# Side-chain swaps in a nanobody against a Stage 0 sporulation protein A homolog

A helical surface that mixes leucine and methionine with lysine and glutamate poses a chemical problem: a binder must cover the nonpolar side chains while leaving the charges with water or a partner. The site examined here was such a surface, on the Stage 0 sporulation protein A homolog from Pseudobutyrivibrio, and the binder was a nanobody (VHH). All complexes were modeled, and the binding outcomes were predictions drawn from them, not measurements.

Target sequence: MKVLIVDDEIFALKTLERLLSQEDGVEILQAGDCYDAYMLYEEMHPDIVITDILMKGGIGGEWLIEKLLSLDSKAKIIVCSGRPKADLLKYKLMGAKHCIQKPVKYQELWDCIDDLI

Starting nanobody: QLQLVESGGGLVQPGGSLRLSCEASGFTLSKNNVGWYRQAPGKQRELVAFISTDGSTEFADSVKGRFTISRDNAKNTVYLQMNSLRPEDTAIYYCATSKYNLPVPPPGPFYWGKGTPVTVSS

Folding the sequences together gives this model.
Amino acid sequence: MKVLIVDDEIFALKTLERLLSQEDGVEILQAGDCYDAYMLYEEMHPDIVITDILMKGGIGGEWLIEKLLSLDSKAKIIVCSGRPKADLLKYKLMGAKHCIQKPVKYQELWDCIDDLI
Amino acid sequence: QLQLVESGGGLVQPGGSLRLSCEASGFTLSKNNVGWYRQAPGKQRELVAFISTDGSTEFADSVKGRFTISRDNAKNTVYLQMNSLRPEDTAIYYCATSKYNLPVPPPGPFYWGKGTPVTVSS
């Protein structure tokens, strides 16, 4: 299973990497911005994308959701965000499958992943 | 060419019901997530409900148990059934769709209707 993790904060990427690496059979792809994430999605065809919303310029993850779903309407996107719960419904309306409020916990993350596989 | 048209708004007493309709033309509504936002005077728009392409539904806490949402694919329409209406539900209600299956995506995250006013007042 290929998982693309997207965050401009190195510690956020390391946290997701640790949580994902607790299970066997996960290949992790990493991107520090939305343009690299889009390119990796197009090249590598990850099974799941896990993305933050607030990246370089403050609105990067919303752009990524829109672009990935325009490229592939079947894209499976999990949002991990520090934004309030009321905003998380917005990302699901945009097409994200799950939204997790930071801080990301192992069980909540893997419940979302297991629902998509 | 693309249109979302809301209808069914009006004046209703507290405890009453209304059914709002969102009809699309120029694209197939069932291939998009569809949501209802509302905006009261002097407040920001807030999402109150949506229905996904797979038929699953989500609601804001403020309307859970009172509002339901459904699709009629033959009519290219989504409905918001609003029961047990309260004065705080008074707002302009807007239909919005996700953009990923639109032929010419508009700016911003959603494509919007013009809104339909709802007033809940004794």

Numbering is sequential along each chain and follows no antibody scheme. Residues belong to the binder unless marked as the target's. Each round altered the best design so far, called the incumbent, in which the binding loops (CDR1 to CDR3) and part of the framework faced the target.

## 1. F50->K and E58->K

With F50->K and E58->K in CDR2, predicted affinity decreased relative to the starting design. F50 had rested against target L89, K92 and L93, and E58 had formed a salt bridge with target K92. The variant could not be placed reliably. Repulsion from the target lysine was plausible, although neither swap was tested alone.

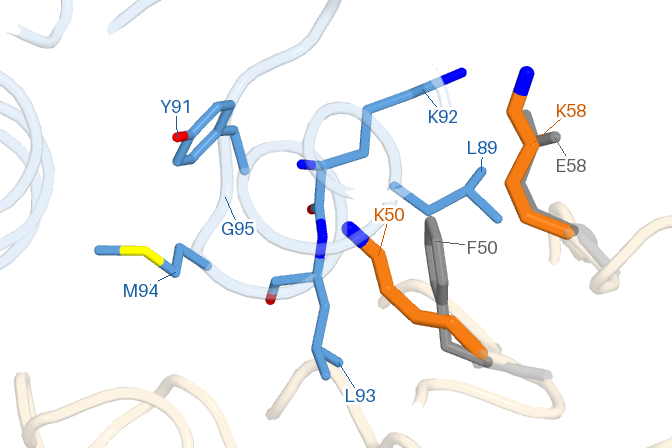
F50->K and E58->K overlaid on the earlier pose near target L89, K92 and L93, with old side chains gray, new ones orange and target residues blue. These views use one predicted model apiece and draw its polar contacts as dashes; the discussion ignores those that don't recur across predictions.

## 2. Y100->F

Y100->F in CDR3 was expected to weaken binding. The tyrosine had lain against target L69 and S73, and removing its hydroxyl left no dependable model of the complex. The hydroxyl apparently mattered in this loop, though the contacts did not show why.

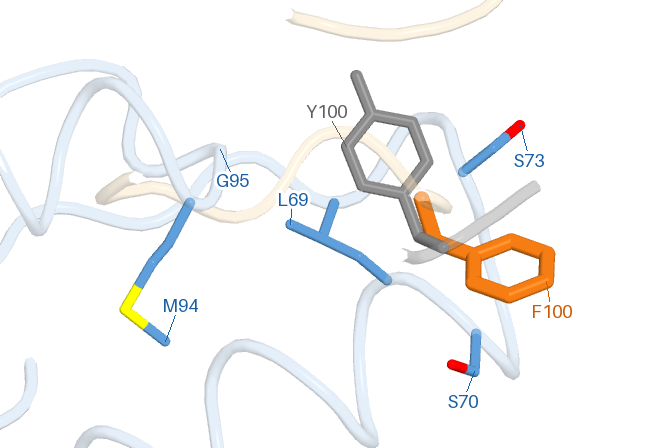
Y100->F overlaid on the earlier pose near target L69, S70 and S73.

## 3. F50->V

After F50->V in CDR2, the binder showed a predicted gain in affinity, and the variant became the incumbent. Valine kept the contacts with target L89 and L93 but gave up target K92, while framework L47 gained target K90. A smaller hydrophobic side chain may have let the neighboring framework settle closer to the helix.

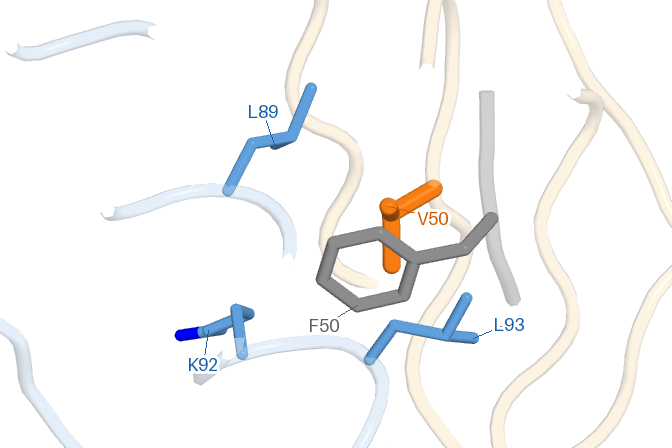
F50->V beside target L89, K92 and L93.

## 4. N101->L

Introducing N101->L in CDR3 gave much looser modeled binding. The asparagine had only grazed target S73, and the variant had no clear binding position. So slight a contact did not explain the loss.

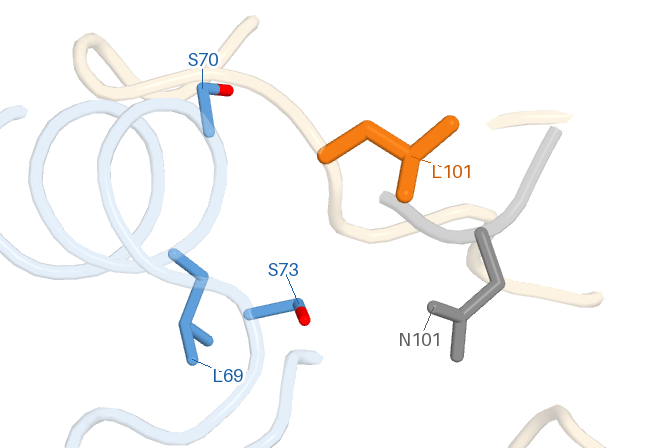
N101->L overlaid on the earlier pose near target L69, S70 and S73.

## 5. N33->L

The computed outcome for N33->L in CDR1, compared with the incumbent, was a large loss. N33 had hydrogen-bonded to the backbone of target K92 and leaned on target L93. No reliable complex emerged with leucine, which may have been too bulky and nonpolar to sit beside that backbone.

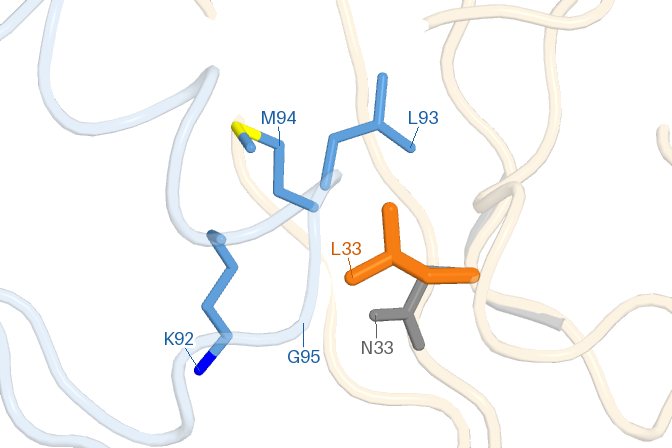
N33->L overlaid on the earlier pose near target K92 and L93.

## 6. N33->D and V50->E

With N33->D in CDR1 and V50->E in CDR2, predicted affinity fell steeply. Both original residues had contacted target L93, and the variant found no convincing placement. Burying carboxylates against a leucine was probably costly, but the contribution of each swap was unresolved.

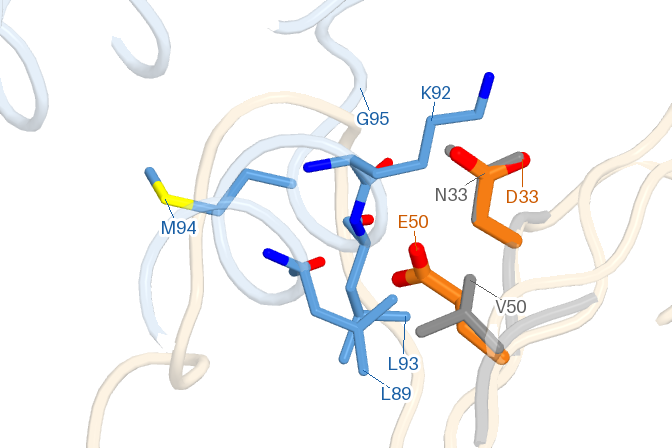
N33->D and V50->E overlaid on the earlier pose near target L89, K92 and L93.

## 7. P103->R

P103->R in CDR3 was expected to weaken binding greatly. The proline had made no consistent target contact, and the variant's placement was uncertain, so contacts offered no explanation. Proline restricts the backbone and may have supported the loop's shape.

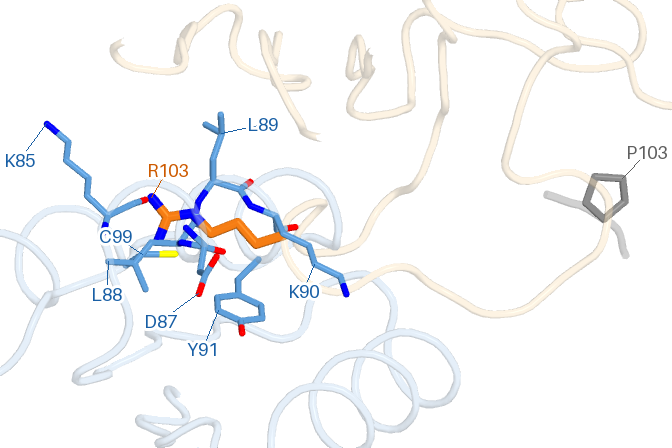
P103->R overlaid on the earlier pose near target K85, L89 and K90.

## 8. Y100->D

After Y100->D in CDR3, the binder showed a loss in predicted affinity. In the incumbent, tyrosine lay against target L69 and M94, which aspartate only brushed. K99 also stopped packing against target E66, although E58 gained contact with target K92. A short, charged side chain seemed a poor cover for this nonpolar patch.

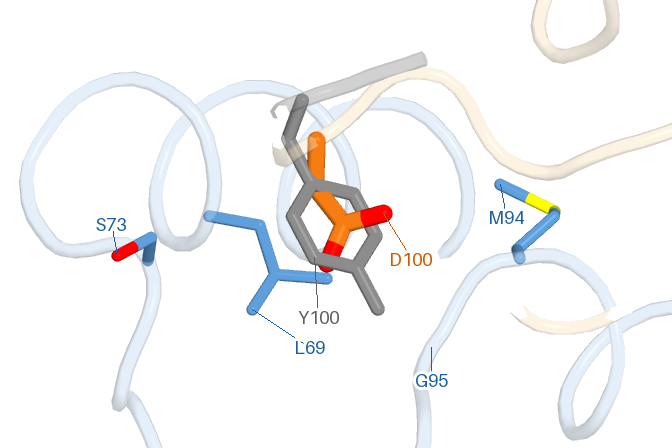
Y100->D beside target L69, S73 and M94.

## 9. V50->F and E58->I

Introducing V50->F and E58->I in CDR2 gave much looser modeled binding. Both incumbent residues had rested on target L89, and the variant could not be positioned with confidence. Restoring phenylalanine undid the favorable swap of round 3, but losing the glutamate may also have contributed.

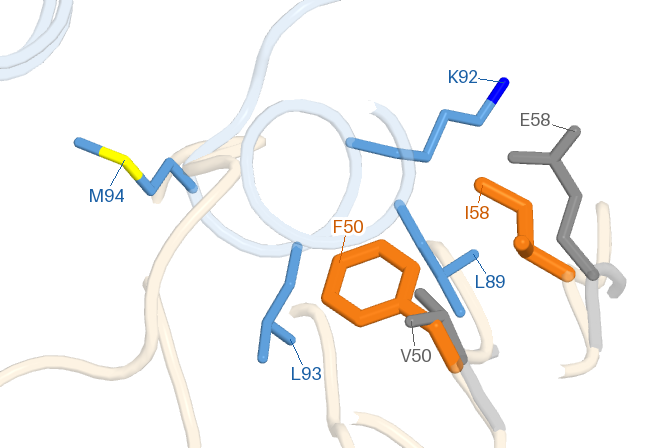
V50->F and E58->I overlaid on the earlier pose near target L89, K92 and L93.

## 10. E58->L

The computed outcome for E58->L alone was a large loss. This CDR2 glutamate had contacted target L89, yet leucine, seemingly a natural partner, yielded no trustworthy complex. The negative charge may have been useful near target K92, even without the starting design's salt bridge.

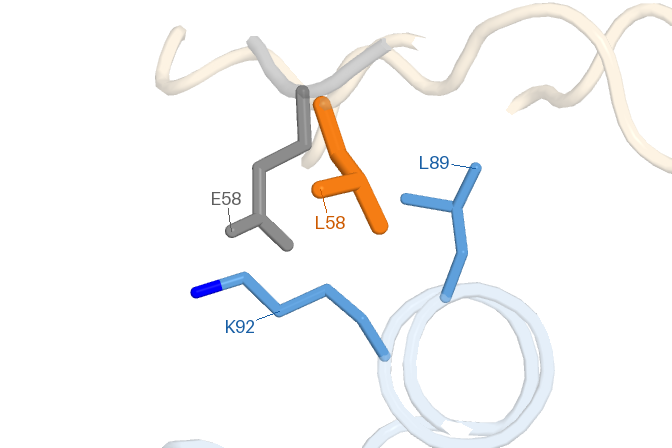
E58->L overlaid on the earlier pose near target L89 and K92.

## 11. G35->D

With G35->D in CDR1, predicted affinity dropped far below the incumbent's. Glycine had lightly touched target L93, and the variant had no well-defined placement. There was probably little room for a side chain here.

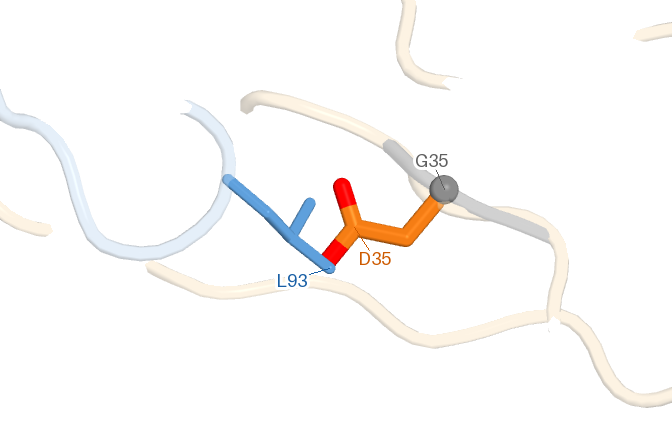
G35->D overlaid on the earlier pose near target L93.

## 12. N33->S

N33->S in CDR1 was expected to leave binding about as it was, so N33 stayed. Serine kept the contact with target L93 but lost the hydrogen bond to the backbone of target K92, a residue that V50 and E58 now contacted. That bond therefore seemed dispensable when the side chain remained small, polar and neutral.

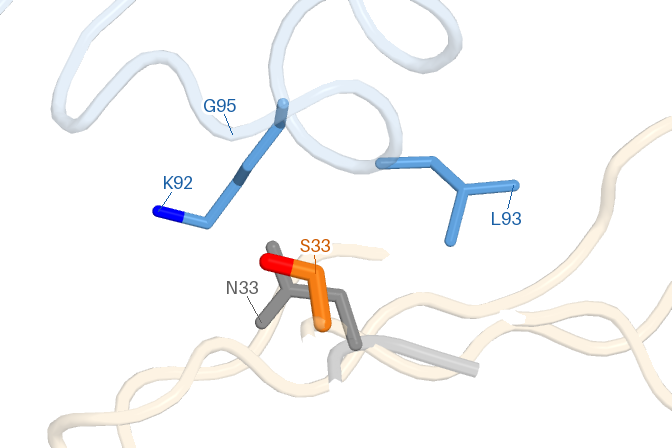
N33->S beside target K92, L93 and G95.

## 13. V50->Y and E58->M

After V50->Y and E58->M in CDR2, the binder showed a large loss in predicted affinity. The old side chains had met target L89, whereas the new ones could not be located reliably. As in round 9, added aromatic bulk, lost charge or both could have been responsible.

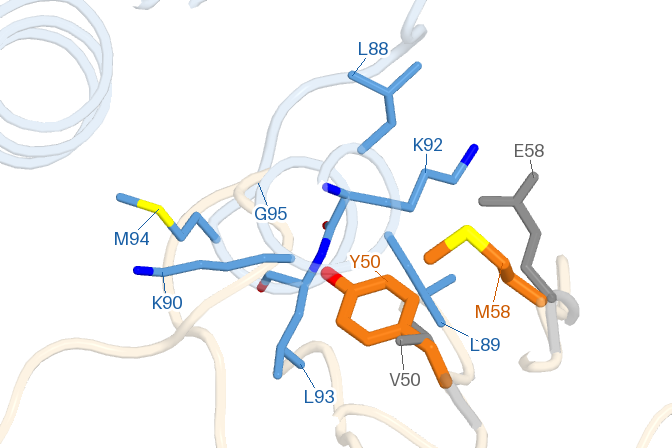
V50->Y and E58->M overlaid on the earlier pose near target L89, K92 and L93.

## 14. V50->I

Introducing V50->I in CDR2 gave roughly steady modeled binding, and valine was retained. Isoleucine likewise covered target L89 and L93, although L47 lost contact with target K90. The position appeared to tolerate an extra carbon on a branched aliphatic side chain.

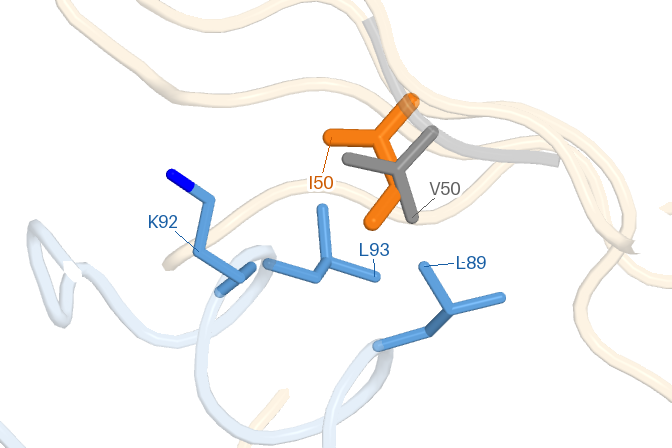
V50->I beside target L89, K92 and L93.

## 15. Y100->M and P109->V

The computed outcome for Y100->M with P109->V, both in CDR3, was a loss. Y100 had contacted target L69 and M94, and P109 had shared the latter, but neither replacement held a lasting contact. Elsewhere, Y37 gained target L93, V50 reached target K92, and S56 hydrogen-bonded to that lysine. These additions apparently did not make up for the lost CDR3 packing.

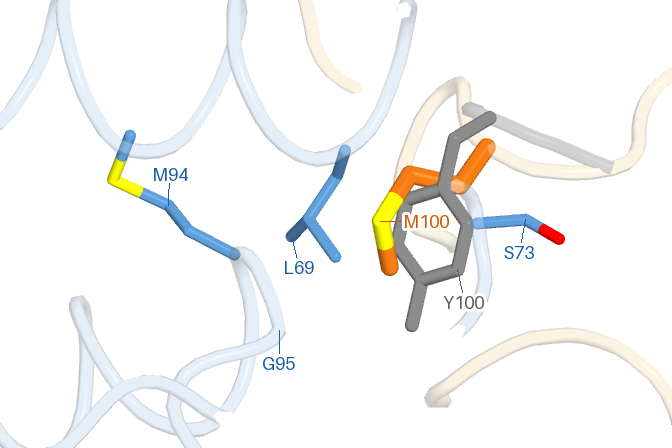
Y100->M beside target L69, S73 and M94.

## 16. F59->W and F110->S

With F59->W in CDR2 and F110->S in CDR3, predicted affinity decreased sharply. F59 had only skimmed target L89, whereas F110 had covered target K90, L93 and M94. No dependable complex resulted. Removing the F110 ring was a likely cause, though the swaps were not separated.

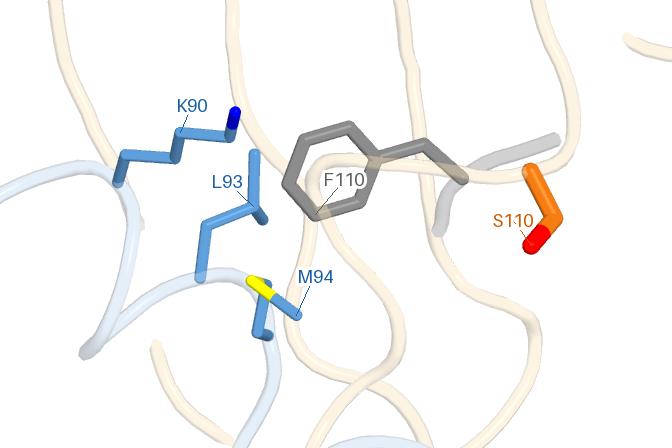
F110->S overlaid on the earlier pose near target K90, L93 and M94.

## 17. S98->P and Y100->F

S98->P with Y100->F, both in CDR3, was expected to improve binding, and both were carried forward. Proline pressed against target L93 and M94, which serine had only grazed, while F100 kept target L69 but not M94. V50 regained target K92, and framework D61 formed a salt bridge with target K85. Meanwhile, K99 lost its packing and salt bridge with target E66, and P109 left target M94. Because Y100->F alone had been unfavorable, proline probably drove the gain, although that earlier test used a different background.

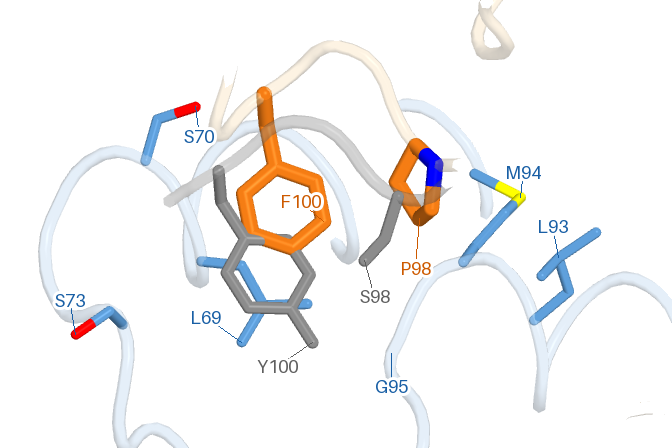
S98->P and Y100->F beside target L69, L93 and M94.

## 18. F100->W

After F100->W in CDR3, the binder showed a predicted gain in affinity and became the incumbent. Tryptophan kept the contact with target L69 and added target E66 and S70. Its larger ring system presumably spanned more of this partly polar helix face.

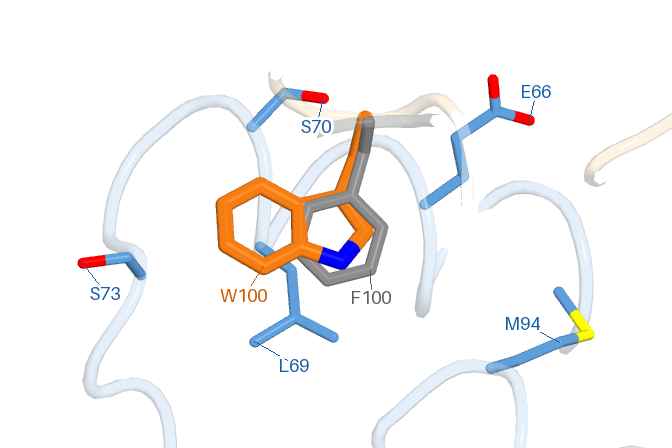
F100->W beside target E66, L69 and S70.

## 19. G35->I

Introducing G35->I in CDR1 gave much looser modeled binding. Glycine had just reached target L93, and the variant could not be placed convincingly. Since charged and nonpolar replacements both fared badly, crowding or a backbone preference for glycine was a likelier cause than polarity.

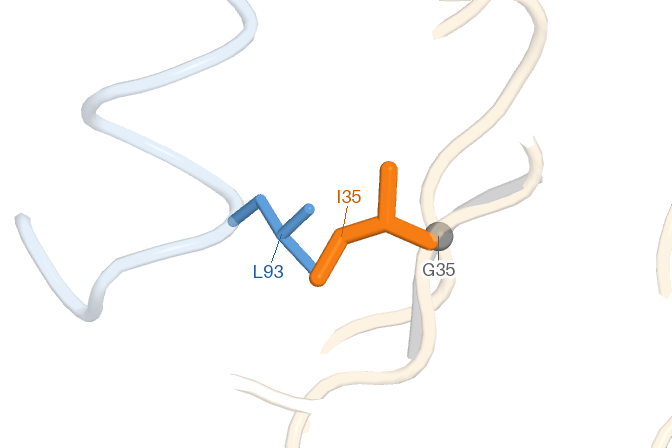
G35->I overlaid on the earlier pose near target L93.

## The final design and what the target favored

The best design of the series carried F50->V, S98->P and Y100->W, the last by way of phenylalanine. It was predicted to bind far better than the start, with moderate confidence in the modeled interface.

Final nanobody: QLQLVESGGGLVQPGGSLRLSCEASGFTLSKNNVGWYRQAPGKQRELVAVISTDGSTEFADSVKGRFTISRDNAKNTVYLQMNSLRPEDTAIYYCATPKWNLPVPPPGPFYWGKGTPVTVSS

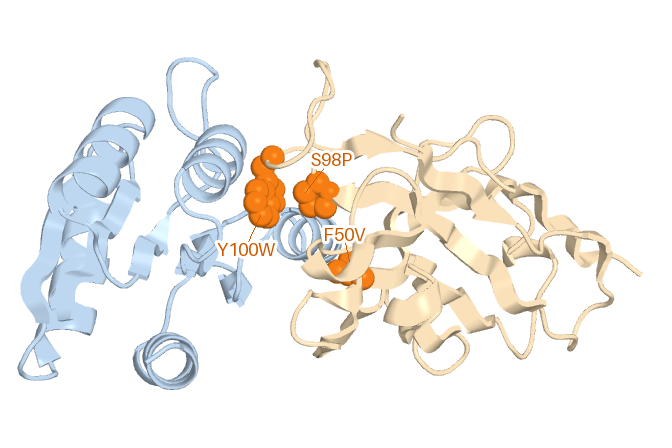
The whole final complex, with the target pale blue, the binder pale orange and side chains that differ from the start as orange spheres.

The predictions favored a close-fitting nonpolar cover over target L89, L93 and M94, built from L47, valine or isoleucine at 50, proline at 98 and the ring of F110. At 100 they favored a large aromatic side chain, with tryptophan reaching across target E66, L69 and S70. Around this core, they preferred asparagine or serine at 33 and glutamate at 58, while D61 paired with target K85 but was never varied.

The predictions argued against adding a side chain at 35, placing leucine at 33, 58 or 101, and placing aspartate at 100 or arginine at 103. Aromatic residues at 50 were also disfavored, as were charges there and serine at 110, though these last were tested only in paired swaps. Added hydrophobicity was not enough by itself, and positions with little or no target contact were not necessarily free to change.